Editing a minibinder against an HTH cro/C1-type domain protein

The target is an HTH cro/C1-type domain-containing protein from Alphaproteobacteria.

Target sequence: MPRWKKPTREEISVLRTRLRERAASGELRFPDGVVEIRKSLGLTQEQFATLTGITKRQVAEIETGKANPTVETLQRIGSLFGFSVGFVPRGATESGGLKGPTPRM

Starting binder sequence: DEEEEEEIYEEFLEDIILLIIRVEFLIKQLKKGGKKSKKKAKKQLKKEKKFLKKLLKAAQEHPKKPGSPNKYLIKFLKKLLKKIKKLLQ

Backbone model:
């Protein structure tokens, strides 16, 4: 039985680094990426909803694929973690250097 | 300067995530806890309020750029501060 446990600052930092790597490689895809962000940070659906400013129902519906979130909603979620919503070329994960080395700043 | 700004933002986000987790836990204790648990939760929530005010001040001092998290983060922190003040009154 899993027991909720407060994450340490270091644990959150490691998890955020892994999320950044997945986002940079184009592996963090929406809407499935919403659940990946939440679970990677050890947040419940309720905590994630509070953090992102959406409802718990919206979180659940996005994670089960029942919702089609707007770009604005995805941008609000992403911006909290320092991500932007954008297009990723097909095959970005297959050819890591295709776009060049410089991250978008 | 942009690399330094991004590093500061990342640390700040970690503090915000921890604040959210702690505050949500304390709110649950205020709603469901016994007398001792509620008293402890109020005491700790006053400490989190103080921390939240520091985070809000720091967020307001960040440069405001398109795509910057400080806009949405400031709005969120202000809403959370109001909620905490109401719970503590």
């Amino acid at each position: 039985m899993p027991r909720w446990k407060k994450p340490t600052r270091e644990e959150i930092s490691v998890l955020r680094t892994r999320l950044r790597e997945r986002a940079a490689s184009g592996e963090l895809r929406f809407p499935d990426g919403v659940v990946e962000i939440r679970k990677s940070l050890g947040l419940t659906q309720e905590q994630f909803a509070t953090l992102t400013g959406i409802t718990k129902r919206q979180v659940a519906e996005i994670e089960t694929g029942k919702a089609n979130p707007t770009v604005e909603t995805l941008q609000r979620i992403g911006s909290l973690f320092g991500f932007s919503v954008g297009f990723v070329p097909r095959g970005a994960t297959e050819s890591g250097g295709l776009k060049g080395p410089t991250p978008r700043m | 300067d942009e690399e330094e700004e991004e590093e500061i933002y990342e640390e700040f986000l970690e503090d915000i995530i921890l604040l959210i987790i702690r505050v949500e836990f304390l709110i649950k204790q205020l709603k469901k806890g016994g007398k001792k648990s509620k008293k402890k939760a109020k005491k700790q929530l006053k400490k989190e309020k103080k921390f939240l005010k520091k985070l809000l001040k720091a967020a307001q001092e960040h440069p405001k750029k398109p795509g910057s998290p400080n806009k949405y983060l400031i709005k969120f922190l202000k809403k959370l501060l109001k909620k905490i003040k109401k719970l503590l009154q």

All structures are computer models, and their effects on binding are predicted, not measured.

The first mutant is Y9I + E24K, and predicted binding is unchanged. Both edits lie in the binder's first helix, where one trades an aromatic ring for a branched aliphatic side chain and the other reverses a charge. Neither the starting design nor the mutant is placed on the target with confidence, so there are no trustworthy contacts to compare. The start remains the best design so far.

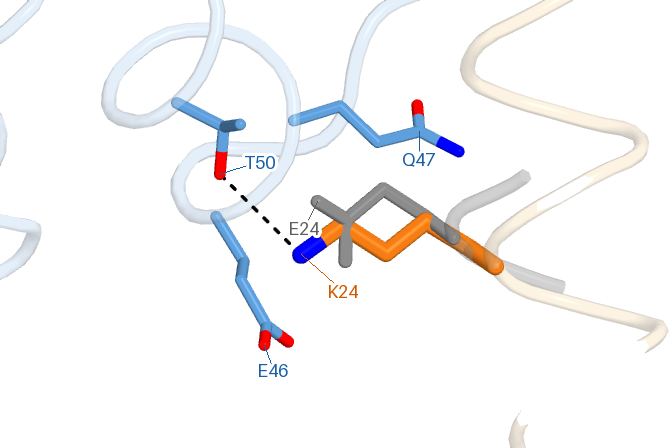
Binder edit E24K beside target E46, Q47 and T50, with the old side chain gray, the new one orange and target residues blue. Only one of the repeated predictions is pictured each time, with dashes for its possible hydrogen bonds; a bond that most other predictions lack is treated as absent in the text.

E14Y + L73V ranks about level with the start. It replaces an acid in the first helix with a large aromatic and shortens a hydrophobic side chain in the third. The model still cannot settle where the binder sits, and neither edit is kept.

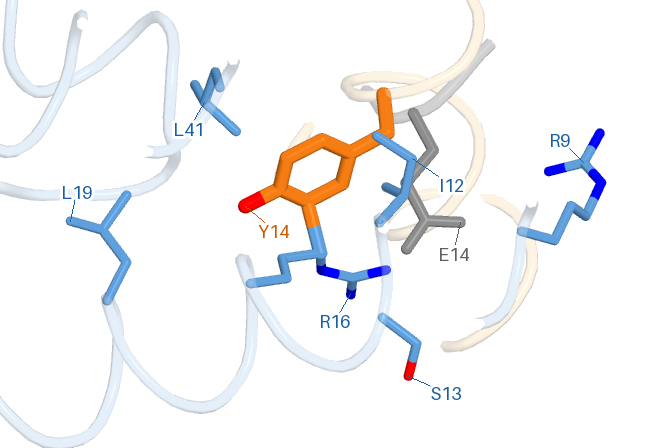
Binder edit E14Y with target R9, I12, S13, R16, L19 and L41.

With D15S alone, the calculation again shows no preference. A negative charge in the first helix gives way to a small hydroxyl group, but the docking stays uncertain. A tie under these conditions says little about what the position would need in a well-defined complex.

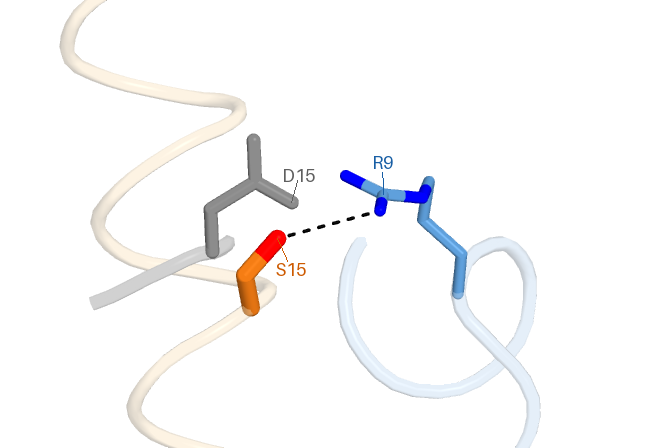
Binder edit D15S next to target R9.

L18A + E24S leaves predicted binding where it was. Both edits shrink side chains on the first helix, and the serine also removes a charge. No reliable binding mode emerges, so the starting sequence stays.

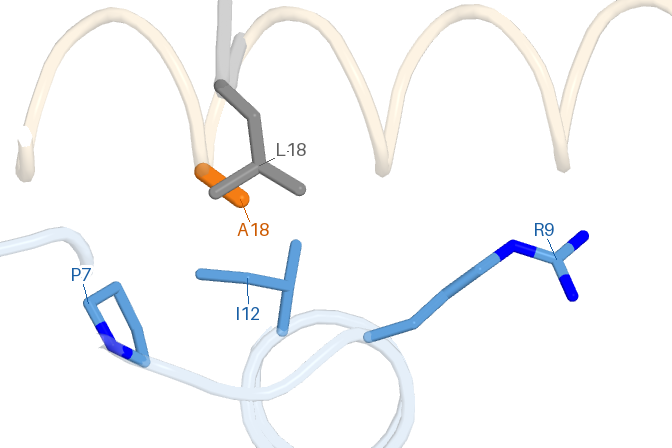
Binder edit L18A with target P7, R9 and I12.

For Y9L + E11Y + D15Y, the ranking is also about the same. Two acids on the first helix become tyrosines, and an existing tyrosine becomes leucine. More hydrophobic surface can help when it has a matching patch to cover, but here the binder's placement remains unresolved.

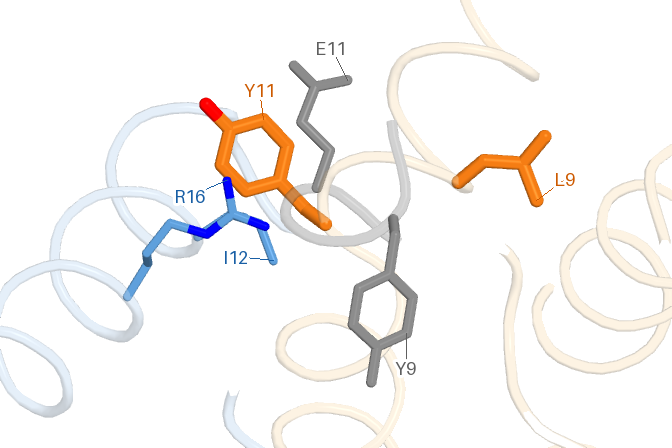
Binder edits Y9L and E11Y near target I12 and R16, with the old binder superimposed on the new pose.

E6L + E11Q is neither favored nor disfavored. It removes two negative charges near the binder's N-terminus without producing a dependable complex. The start is still the best design so far.

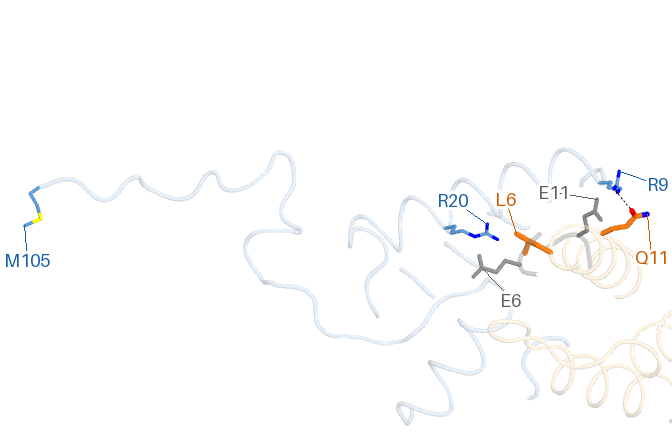
Binder edits E11Q and E6L with target R9, R20 and M105.

The single edit L18I has no real effect on predicted binding. The model does now place the binder, with the isoleucine against target T8, R9 and I12, where a loop runs into a helix. That shows what position 18 can face, but it brings no advantage in rank, and the edit is dropped.

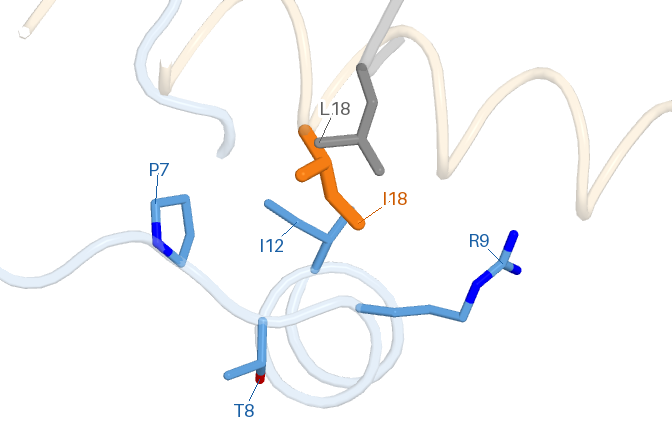
Binder edit L18I with target P7, T8, R9 and I12.

E14D + L18A + F25H is predicted to improve binding. Where the start had no reliable placement, all three new residues now meet the target. Binder D14 lies against target I12, S13 and R16 and forms a salt bridge with that arginine. Binder A18 fits beside target P7 and T8, and binder H25 rests on target W4.

The chemistry is plausible, with a short acid meeting a basic helix, a methyl group fitting close to a loop, and a polar ring contacting a tryptophan. L18A did not help when paired with E24S, so it may need these partners or may contribute little. All three edits are carried forward as the best design so far.

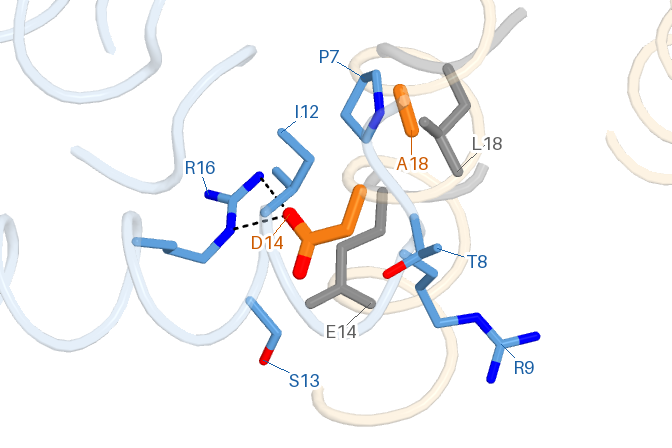
Binder edits E14D and L18A with target P7, T8, R9, I12, S13 and R16.

Predicted binding is weaker for L13A + A18D + L73T. Before the edits, binder L13 contacts target L80, binder L73 grazes the same leucine, and binder A18 sits by target P7 and T8. Afterward the model loses its confident placement. Thinning the hydrophobic cover over target L80 could be responsible, as could pressing a carboxylate against the loop, and this mutant cannot separate the two. It is discarded.

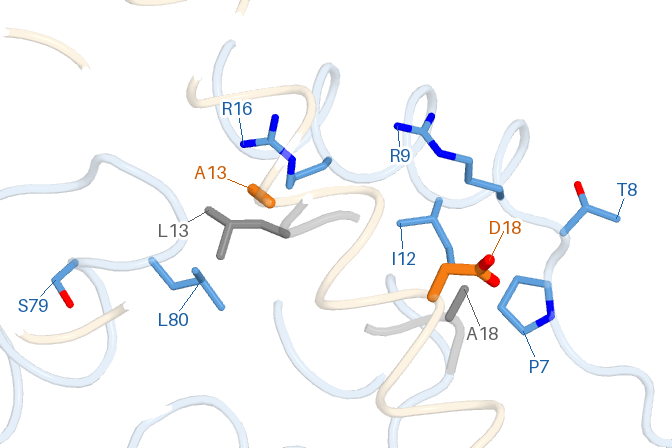
Binder edits A18D and L13A with target P7, T8, R9, I12, R16, S79 and L80.

I20D + I21A + P69L ranks far lower than the best design so far. Binder I20 normally lies against target Q47 and L51, binder I21 against target P7 and L43, and binder P69, in the third helix, against target S79. The mutant has no dependable docking at all. A likely reading is that the isoleucines form part of a hydrophobic core, which tolerates a new charge and a cavity poorly, although the proline replacement may also contribute.

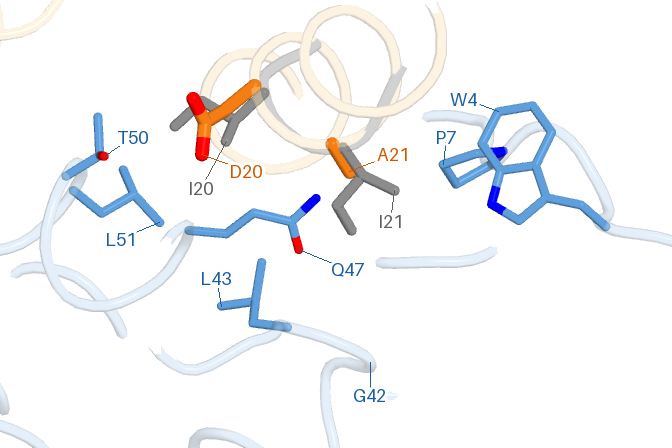
Binder edits I21A and I20D with target W4, P7, G42, L43, Q47, T50 and L51, the mutant superimposed on the earlier design's pose.

Q44E makes no appreciable difference to predicted binding. The glutamine, in the binder's second helix, only brushes target K6, whereas the glutamate forms a salt bridge with it. An ion pair at the edge of an interface often gains little because water already solvates both charges well, which may be the case here. The edit is not kept.

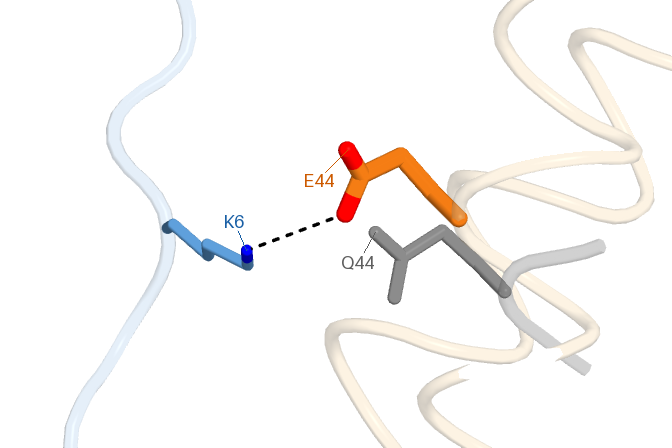
Binder edit Q44E beside target K6.

The calculation disfavors A18I + H25I. Binder I18 keeps the alanine's contacts with target P7 and T8 and also reaches target I12, while binder I25 touches target W4 as the histidine did. Elsewhere, binder R22 loses contact with target K6. The branched side chains may fit the target's N-terminal loop less comfortably, but either edit could be responsible. Touching more of the target does not guarantee a higher rank, and A18 and H25 stay.

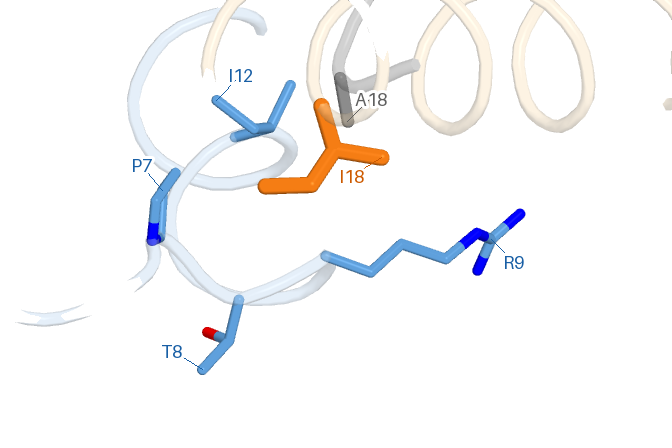
Binder edit A18I with target P7, T8, R9 and I12.

With Y72H, predicted binding is stronger. The tyrosine, in the binder's third helix, leans on target R76, while the histidine instead makes a hydrogen bond to the backbone of target L51. Backbone groups near the end of a helix often lack partners within their own chain, and the shorter ring seems well placed to supply one. Because this is a single edit, the gain can be assigned to position 72. H72 joins the best design so far.

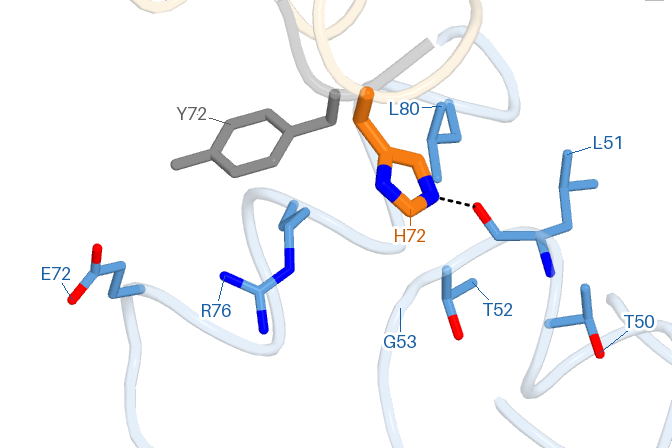
Binder edit Y72H with target T50, L51, T52, G53, E72, R76 and L80.

E10D + E11Q + L73M is predicted to impair binding. Binder E10 contacts target R16 and pairs with target R20, and the shorter aspartate retains only the R20 salt bridge. Binder E11 pairs with target R9, which the neutral glutamine merely skims. Methionine at binder position 73 likewise makes only slight contact with target L80, where leucine sat firmly.

The whole binder also shifts. Its L13 and I17 pick up target L41 and its E6 picks up target R20, but its D14 slips off target I12 and S13 and its D15 loses close contact with target R9. The new contacts apparently do not compensate for the looser hold on the arginine-rich helix and target L80, and the edits are rejected.

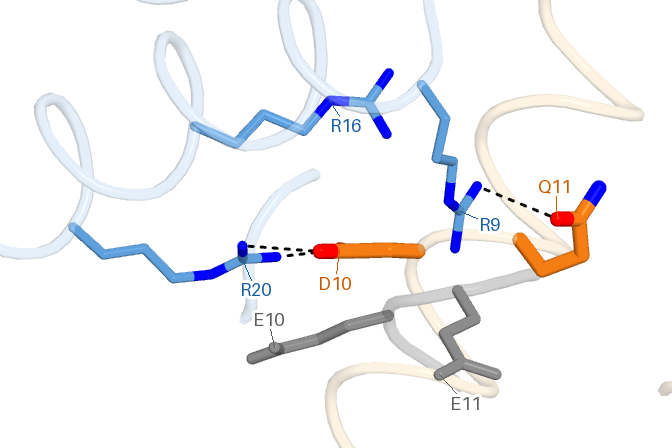
Binder edits E10D and E11Q with target R9, R16 and R20.

Predicted binding is sharply reduced by L13R + D15A + I20E. In the best design so far, binder L13 touches target L80, binder D15 forms a salt bridge with target R9, and binder I20 contacts target Q47 and L51. The mutant puts charges at both hydrophobic positions and removes the acid, and the model can no longer place it reliably. Each edit is a plausible cause. The result agrees with the earlier losses involving positions 13 and 20, though neither position has been changed alone.

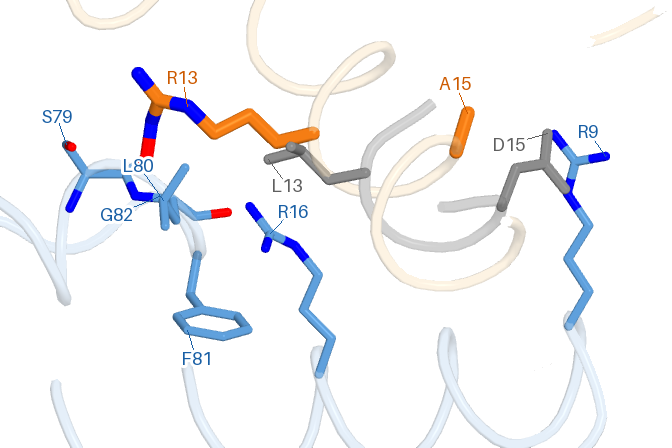
Binder edits L13R and D15A with target R9, R16, S79, L80, F81 and G82.

E6Q + K46R + F76V ranks much higher. Binder positions 6 and 46 make no consistent contact with the target before or after, and the valine at binder position 76 touches target T50 just as the phenylalanine did. The new contacts appear elsewhere: binder Y9 reaches target L80, binder I20 reaches target T50, and binder H72 gains a hydrogen bond to the backbone of target T52.

Perhaps the smaller valine lets the neighboring side chains settle closer. Still, the contacts at the edited positions do not explain so large a gain, and no single edit can take the credit. All three are carried forward.

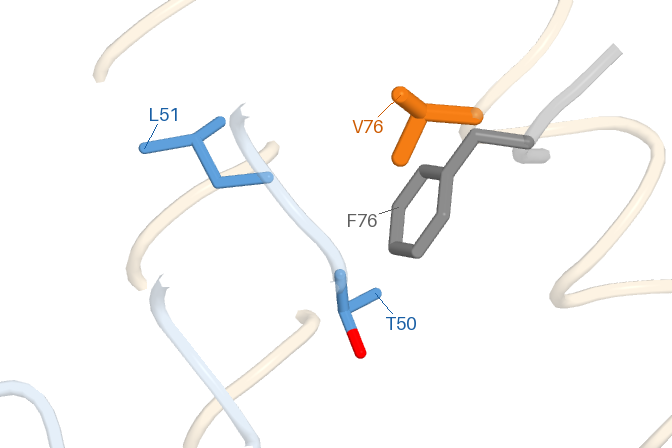
Binder edit F76V with target T50 and L51.

The calculation favors E24S + L26Y. Binder E24 touches target Q47 but also sits near target E46, bringing like charges together. Serine removes that presumed repulsion, keeps the contact with target Q47 and adds a hydrogen bond to it. Binder L26 has no lasting contact with the target, whereas the tyrosine reaches target W4, giving the tryptophan another ring as a neighbor.

Either edit or both may account for the gain. E24S was part of a neutral mutant earlier, but that binder had no defined placement, so the tie revealed little about the serine. This pair goes into the best design so far.

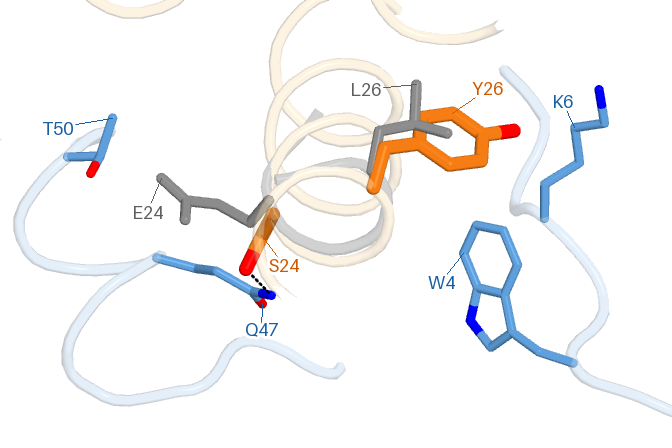
Binder edits E24S and L26Y with target W4, K6, Q47 and T50.

For Q6L + A18V + H25Q, predicted binding is essentially unchanged. Binder position 6 loses a faint contact with target R20, the valine at 18 touches target R9 and I12 instead of T8, and the glutamine at 25 still rests on target W4. Binder D14 gains target R9 and binder P69 gains target S79, but binder V76 leaves target T50 and binder R22 comes close to the like charge of target K6. These changes may roughly cancel, suggesting some latitude at positions 18 and 25. The edits are not adopted.

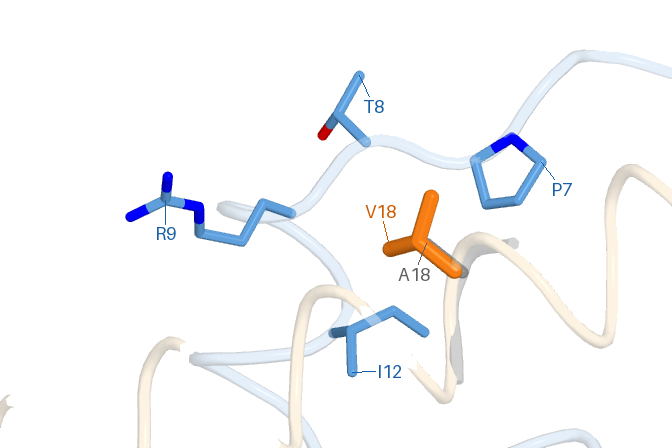
Binder edit A18V with target P7, T8, R9 and I12.

The best design overall therefore carries E6Q + E14D + L18A + E24S + F25H + L26Y + K46R + Y72H + F76V. It ranks far above the start, and its interface is modelled with confidence.

Final binder sequence: DEEEEQEIYEEFLDDIIALIIRVSHYIKQLKKGGKKSKKKAKKQLRKEKKFLKKLLKAAQEHPKKPGSPNKHLIKVLKKLLKKIKKLLQ

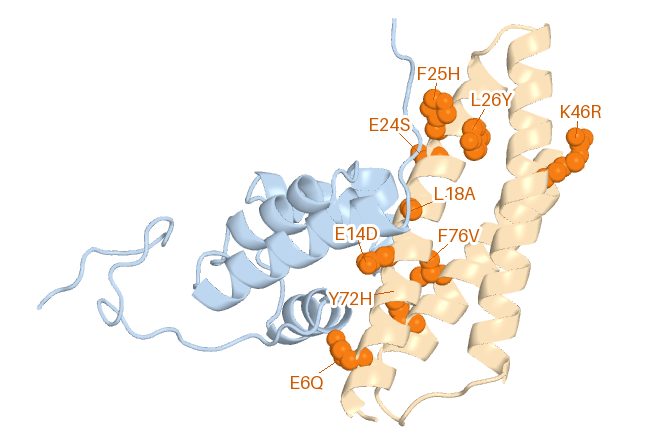
The final complex, with the target pale blue, the binder pale orange and side chains that differ from the start shown as orange spheres.

The predictions favor a binder whose first helix presents acids followed by a hydrophobic strip. Binder E11 and D15 pair with target R9, and binder E10 and D14 with target R16. Binder L13, I17, I20 and I21 cover target F81, I12, L51, L43 and P7, while binder Y9, P69 and L73 gather around target L80, with Y9 also hydrogen bonding to its backbone. Mutants that strip acids from this face or put small or charged residues into the hydrophobic strip rank lower once the binder is docked, although those edits always come in groups.

Around that core, the predictions favor histidine at binder position 72 for the backbone of target L51 and T52, the one gain traced to a single edit. They are also consistent with valine at 76 beside target T50, a small uncharged hydrogen-bonding residue at 24 for target Q47, and a compact residue at 18. Binder R22, H25 and Y26 surround target W4, with R22 also hydrogen bonding to the backbone of target P7. The modelled results argue for keeping charge out of the hydrophobic core and acids away from target E46, and against expecting extra bulk or a peripheral salt bridge to help on its own.